Biochemist: What surface does the binder cover? The target is a nucleoside-triphosphatase from Adhaeribacter, possibly a single domain of it, and the binder is a 65-residue minibinder.

Target: MAKIFLITGPTQSRKTTRLTHWCSGRTDVGGLLSPIVFEKRCFQNIRTQEWQAMEADLDETEVQQVGRYTFSEKTFAWANKILLQASRLPELKWLVIDEIGPLELQGKGLNPALENIFADLPDHLNLILVIREKICESVLEIYDLKRYSVALFDYPES

Starting binder: QNRNEISKDRIAEHAIEQLGLPVSEKYLSLAKRALEEEPNRVPFKEASGLVVEAKKYVKEELAKQ

In silico complex, binder last:
């Protein structure tokens, strides 16, 4: 059985919707989904179902400017903490990381958690990585993921 | 500002959608009951907790039926 499971493709909303459905009712899955909720792009904690918007509110001062977007440093710190903490839970079989994108290739976004997790990936844990199609090979290279067994995610029933 | 506050109706509707249920008056009434003590509009940052509570309440009520 593979260790790293990839979800790629042309439309993010269909991937997140199908993945969200697959996660529903499972107790062995943790990590992050990236839904659009009330017109805002968010990270959602799979285990608690709580979410936070990626873009900063007008009153936030701890922000990271990336192109035209103003990202919340607090939201990304929260998201990195969720991934790191979930990676250490012995009851989880699956860690979902939705989504790895251009920010991570620049060492930003979720990169701090990814570097920590890949430095010491637990034997019990399988990773489900949602990666934009155009950057999938770059992500595999920058994190040296081919050192693991890699397959496409096929939404197993068990 | 409209995008920074979310109505209870939208929160209830989202909770029902997240459960995979039809957005009907039957299910909406259950979700709205979970939120009856909340203001009609709440800050966006509080909405996720309320959706979680509404989903939990609706699941529990349906399990009784």
């Amino acid at each position: 059985m593979a260790k790293i499971f990839l979800i790629t493709g042309p439309t993010q909303s269909r991937k997140t919707t199908r993945l969200t459905h697959w996660c529903s009712g499972r107790t062995d899955v943790g990590g992050l989904l990236s839904p659009i909720v009330f017109e805002k792009r968010c990270f959602q904690n799979i285990r608690t179902q709580e979410w936070q918007a990626m873009e900063a509110d007008l009153d936030e001062t701890e922000v990271q400017q990336v192109g035209r977007y103003t990202f919340s440093e607090k939201t990304f710190a929260w998201a990195n903490k969720i991934l790191l903490q979930a990676s250490r839970l012995p009851e989880l079989k699956w860690l979902v990381i939705d989504e790895i994108g251009p920010l991570e290739l620049q060492g930003k976004g979720l990169n701090p958690a990814l570097e920590n997790i890949f430095a010491d990936l637990p034997d019990h844990l399988n990773l489900i990585l949602v990666i934009r199609e155009k950057i999938c090979e770059s992500v595999l290279e920058i994190y040296d993921l081919k050192r693991y067994s890699v397959a496409l995610f096929d939404y197993p029933e068990s | 500002q409209n995008r920074n506050e979310i109505s209870k109706d939208r929160i209830a509707e989202h909770a029902i959608e997240q459960l995979g249920l039809p957005v009907s008056e039957k299910y909406l009434s259950l979700a709205k009951r979970a939120l009856e003590e909340e203001p009609n509009r709440v800050p966006f940052k509080e909405a996720s907790g309320l959706v979680v509570e509404a989903k939990k309440y609706v699941k529990e009520e349906l399990a009784k039926q």

Structural biologist: It covers strands and adjoining loops, including the target's aromatic F38 and W51, polar Q49, and charged E39, K40 and E50. The binder meets them mainly with helices 1 and 3. All structures and binding changes here are computed rather than measured.

Biochemist: With N4D/V52I in the binder, is binding tightened or loosened?

Structural biologist: Tightened, the prediction says. In the binder's loop, N4 hydrogen-bonds to the target's K40, and the negative D4 makes that a salt bridge. On helix 3, the larger I52 keeps valine's contact with the target's Q49 and also reaches E50. Either could be responsible, and both enter the working design.

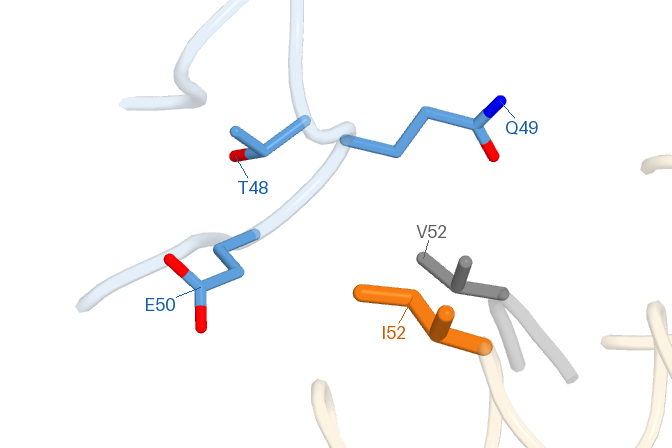
V52I beside the target's T48, Q49 and E50, with the old side chain gray, the new one orange and target residues blue. Dashes in these pictures mark polar contacts in a single prediction; some don't hold up in repeat predictions, and the text doesn't count them.

Biochemist: Is K45H predicted to strengthen or weaken binding?

Structural biologist: To weaken it greatly. K45, on helix 3, only brushes the target's D57, and histidine grazes D57 and Q52. Losing positive charge near an aspartate may matter, but such faint contacts hardly explain the drop.

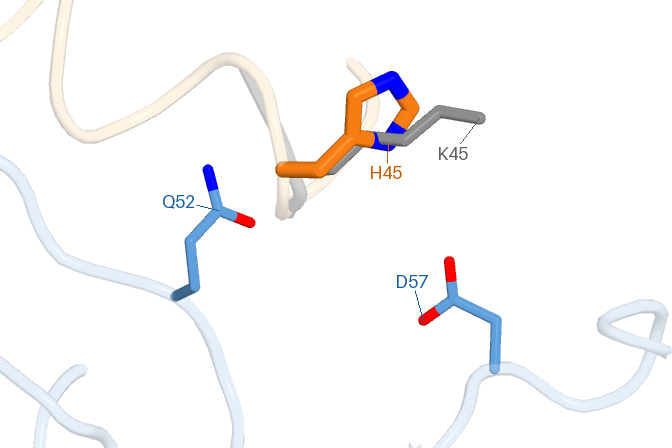
K45H with the target's Q52 and D57.

Biochemist: Which way does I6L/I11L shift affinity?

Structural biologist: Neither way; predicted affinity holds about level. On strand 1, L6 rests against the target's F38 as isoleucine does. On helix 1, L11 turns a glancing touch of that ring into packing, without net benefit. Neither mutation is kept.

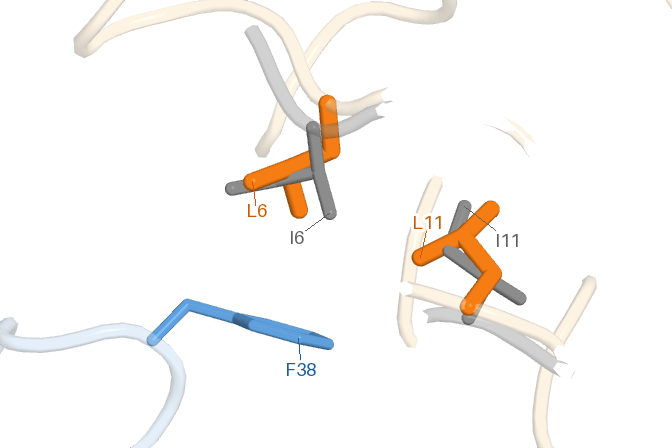
I6L/I11L with the target's F38.

Biochemist: Does I6V tighten or loosen binding?

Structural biologist: It tightens it in the model. The smaller valine still packs against F38, while the binder's D4 gains contact with the target's D57 and a hydrogen bond to the backbone of L58. Perhaps less bulk lets the neighboring loop settle closer. V6 joins the working design.

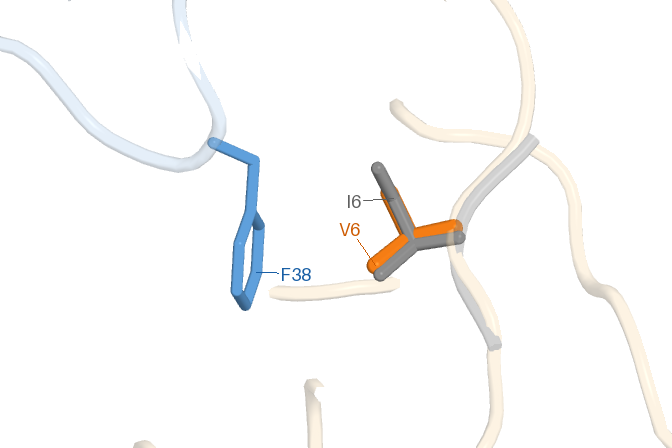
I6V with the target's F38.

Biochemist: Should V6K strengthen or weaken binding?

Structural biologist: Weaken it sharply, by prediction, and no reliable bound arrangement emerges. A long, charged lysine is probably a poor substitute for valine's compact hydrocarbon against F38.

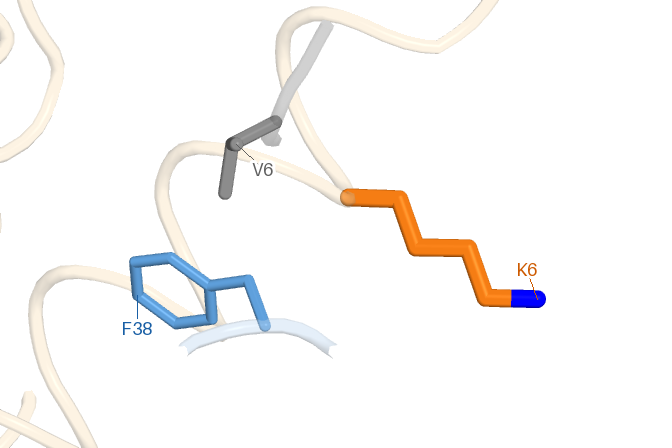
V6K laid onto the earlier design's pose, with the target's F38.

Biochemist: In which direction does H14A move affinity?

Structural biologist: Far downward, as computed. From helix 1, histidine's ring spans the target's V37, F38 and W51, whereas alanine reaches only F38, presumably leaving a gap. The binder's loop also loses its hold: R3's backbone hydrogen bond to K40 goes, as do D4's contacts with D57 and L58.

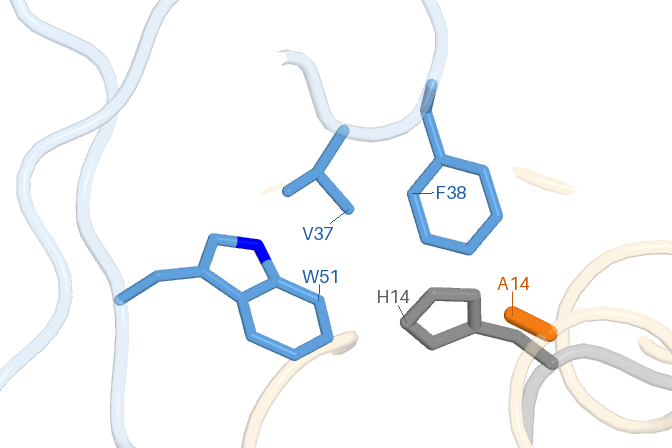
H14A with the target's V37, F38 and W51.

Biochemist: With V6Q, is binding tighter or looser?

Structural biologist: Much looser, the model suggests, and it cannot place the binder with confidence. Glutamine is neutral, so lysine's charge is unlikely to be the whole problem. Valine, isoleucine and leucine all pack against F38, which points to a preference for nonpolar side chains here.

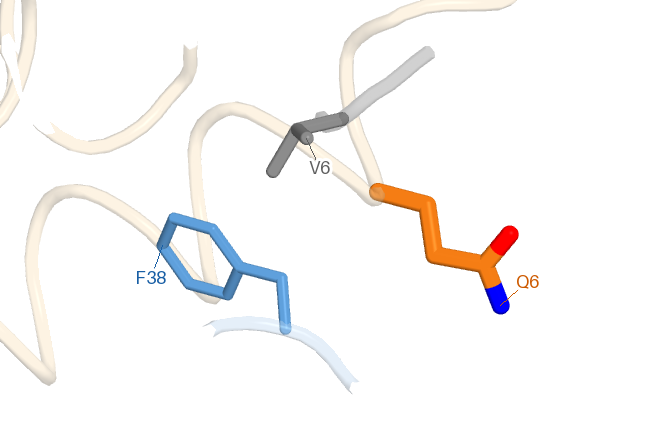
V6Q laid onto the earlier design's pose, with the target's F38.

Biochemist: Is A47L expected to strengthen or weaken binding?

Structural biologist: To weaken it severely. Alanine on helix 3 already touches F38, and leucine finds no new partner. The same R3 and D4 contacts vanish as with H14A, so the extra bulk may be nudging the binder out of position.

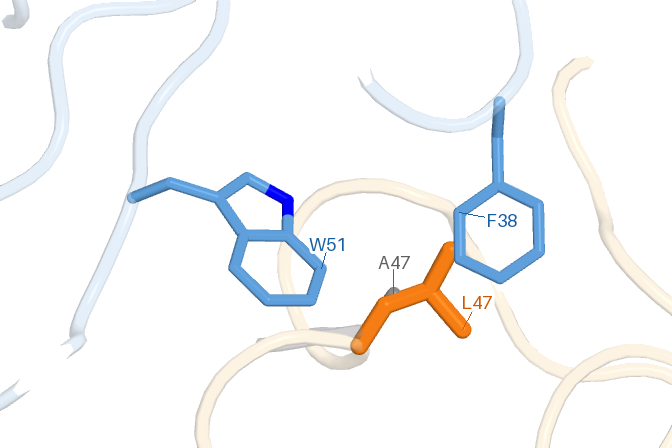
A47L with the target's F38 and W51.

Biochemist: Which way does D4L/A47I take affinity?

Structural biologist: Steeply down, in the prediction. L4 lies against K40 and D57, but cannot form aspartate's salt bridge or its hydrogen bond to L58. I47 reaches W51 as well as F38, while the binder's H14 loses W51 and R3 loses K40. Both lost polar bonds and crowding could contribute.

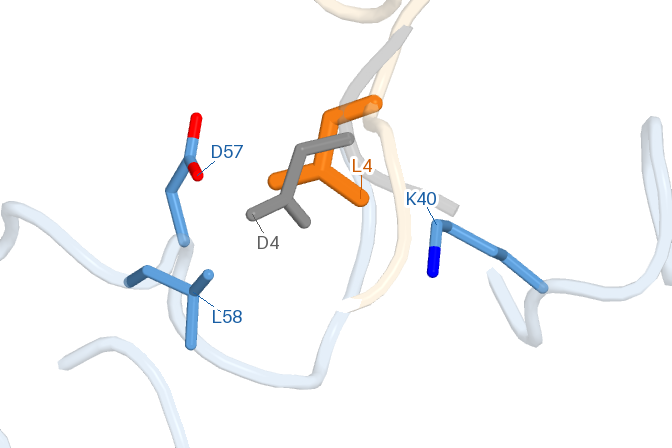
D4L with the target's K40, D57 and L58.

Biochemist: Does S48Q tighten or loosen binding?

Structural biologist: Seemingly neither, in the model. Like serine, glutamine at this helix 3 position packs against the target's E50 and W51 and hydrogen-bonds to W51's backbone. The binder's Q18 gains packing and hydrogen bonds with Q49, but the R3 bond and D4's contacts with D57 and L58 disappear. These may cancel, and S48 stays.

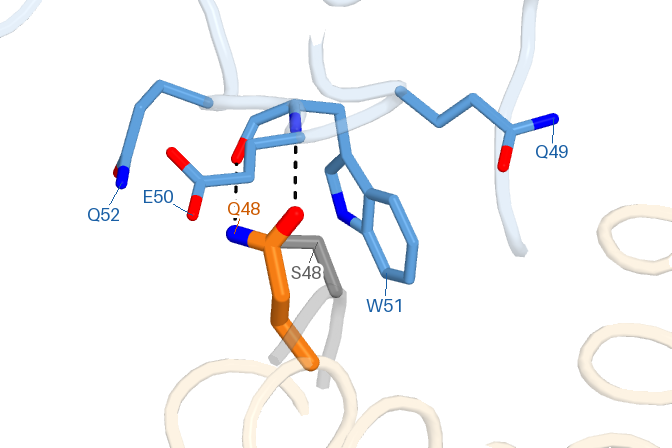
S48Q with the target's Q49, E50, W51 and Q52.

Biochemist: Is S48E/V51A predicted to strengthen or weaken binding?

Structural biologist: To weaken it drastically, leaving the placement uncertain. Glutamate would bring negative charge near the target's E50 and cannot donate serine's hydrogen bond. Alanine would trim the binder's V51, which leans on the target's W51 from helix 3. This step cannot separate the effects.

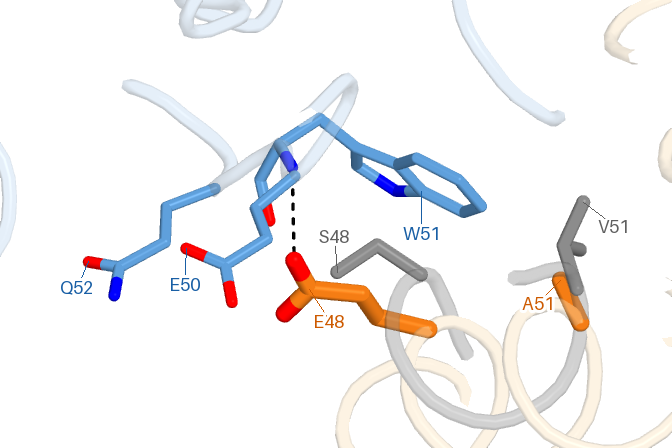
S48E/V51A with the target's E50, W51 and Q52.

Biochemist: Where does F44M/A47W send affinity?

Structural biologist: Predicted affinity falls a long way, with no trustworthy complex. F44, on helix 3, nestles among the target's F38, K40, C42, W51 and A53. Flexible methionine may fill that space less well than a flat ring, and tryptophan may crowd F38. Either could account for it.

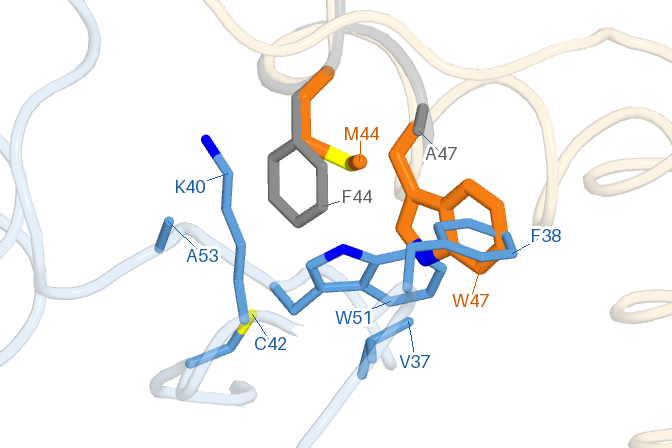
F44M/A47W laid onto the earlier design's pose, with the target's V37, F38, K40, C42, W51 and A53.

Biochemist: With R3K, is binding tightened or loosened?

Structural biologist: Neither, by the look of the prediction. This loop residue hydrogen-bonds to K40 through its backbone, and lysine preserves both that bond and the positive charge. The working design keeps R3.

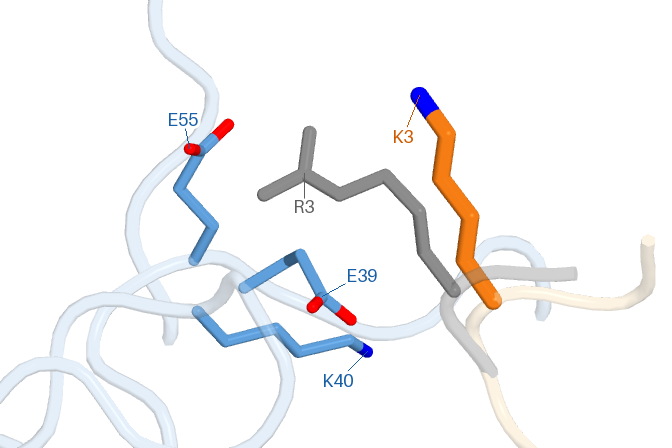
R3K with the target's E39, K40 and E55.

Biochemist: Should F44S/K45L strengthen or weaken binding?

Structural biologist: The model has it far weaker and finds no convincing fit. Small, polar serine would vacate most of F44's space. Leucine would remove the salt bridge that K45 makes with D57 in the current working design. Both losses are plausible causes.

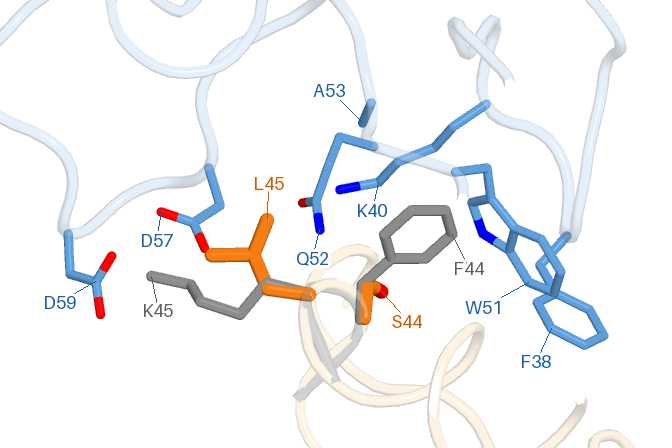
F44S/K45L laid onto the earlier design's pose, with target residues including F38, K40, W51 and D57.

Biochemist: Which way does K55L shift affinity?

Structural biologist: Downward, as modelled. K55, on helix 3, hydrogen-bonds to the target's Q49. Leucine has no polar group to offer and only skims it, which likely explains the decline. The binder's R3 also loses its bond to K40, and S48 its packing against E50.

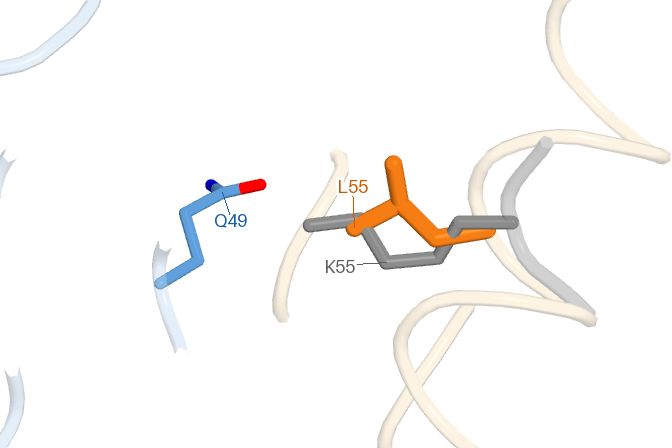
K55L with the target's Q49.

Biochemist: Does F44V tighten or loosen binding?

Structural biologist: It loosens predicted binding greatly, and the binder has no dependable position. Here the mutation at 44 stands alone. Valine is nonpolar but short, so hydrophobicity seems insufficient without the ring's reach across F38, C42 and W51.

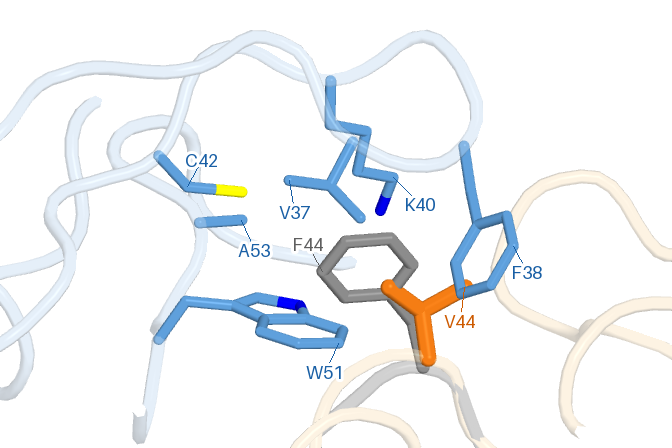
F44V laid onto the earlier design's pose, with the target's V37, F38, K40, C42, W51 and A53.

Biochemist: Is K45Y expected to strengthen or weaken binding?

Structural biologist: To weaken it heavily, again without a credible complex. Tyrosine cannot make lysine's salt bridge to D57. Every replacement tried at 45 gives up a full positive charge, so charge may matter, though the rings could also fit poorly.

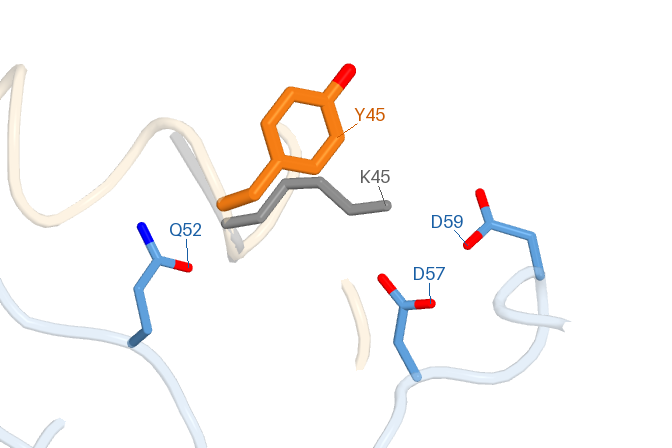
K45Y laid onto the earlier design's pose, with the target's Q52, D57 and D59.

Biochemist: In which direction does R3Y/S48N move affinity?

Structural biologist: Down, according to the model. N48 retains serine's contacts, but Y3 loses the backbone bond to K40 and makes no lasting contact of its own. D4 lets go of D57 and L58, and F44 of C42. The loop may be displaced, though neither mutation is tested alone.

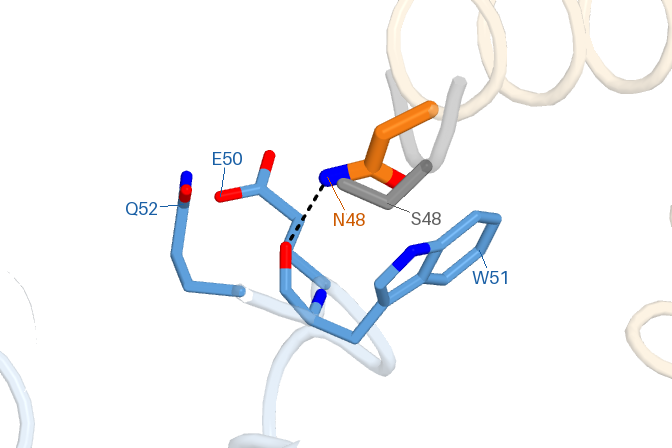
S48N with the target's E50, W51 and Q52.

Biochemist: With S48G/I52L, is binding tighter or looser?

Structural biologist: Looser, as predicted. Glycine loses serine's packing and hydrogen bond, scarcely meeting W51, and may destabilize the helix. L52 loses Q49 and only grazes E50. Q18 gains contacts with Q49, apparently too little to offset this and the loss of R3's bond and D4's hold on D57 and L58.

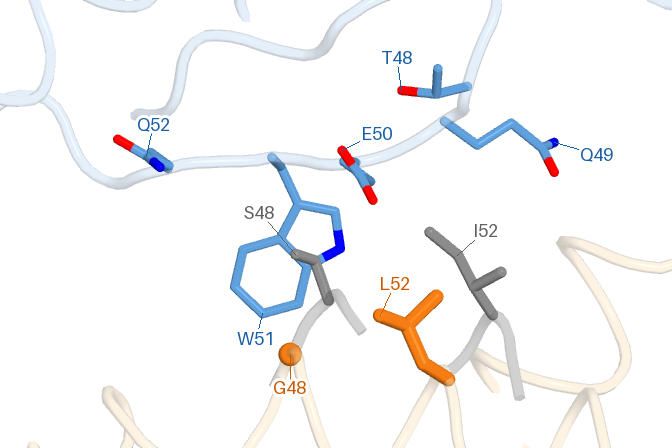
S48G/I52L with the target's T48, Q49, E50, W51 and Q52.

Biochemist: Which design comes out best overall?

Structural biologist: The one carrying N4D/I6V/V52I. Its predicted binding is far better than the starting binder's, and its interface is modelled with confidence.

Final binder: QNRDEVSKDRIAEHAIEQLGLPVSEKYLSLAKRALEEEPNRVPFKEASGLVIEAKKYVKEELAKQ

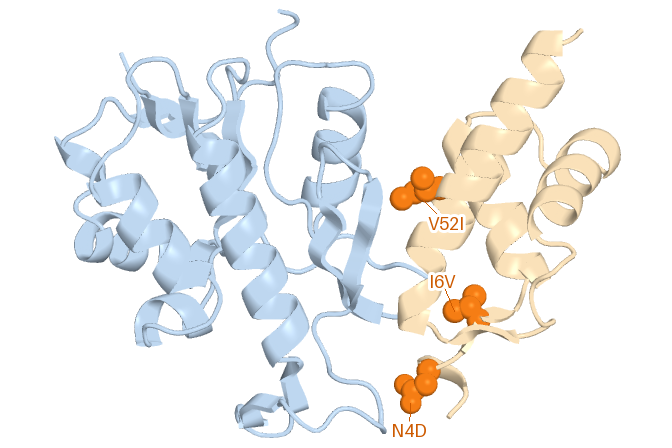
The whole final complex, with the target pale blue, the binder pale orange and side chains that differ from the start as orange spheres.

Biochemist: So what does this target want from a binder?

Structural biologist: The predictions favor a closely fitted cover for the target's F38 and W51. On the binder, that means rings at F44 and H14, a compact nonpolar V6 and a small A47, supported by I11 and V51.

Around that core they favor complementary polar groups: the binder's D4 facing K40, R10 facing E39, K45 facing D57 and K55 facing Q49. Position 48 suits serine or glutamine, hydrogen-bonded to W51's backbone, and position 3 takes arginine or lysine. I52 covers Q49 and E50, though its benefit is never separated from D4's.

They disfavor shrinking 14 or 44, enlarging 47, putting long polar side chains at 6, and replacing the lysines at 45 and 55 with uncharged residues.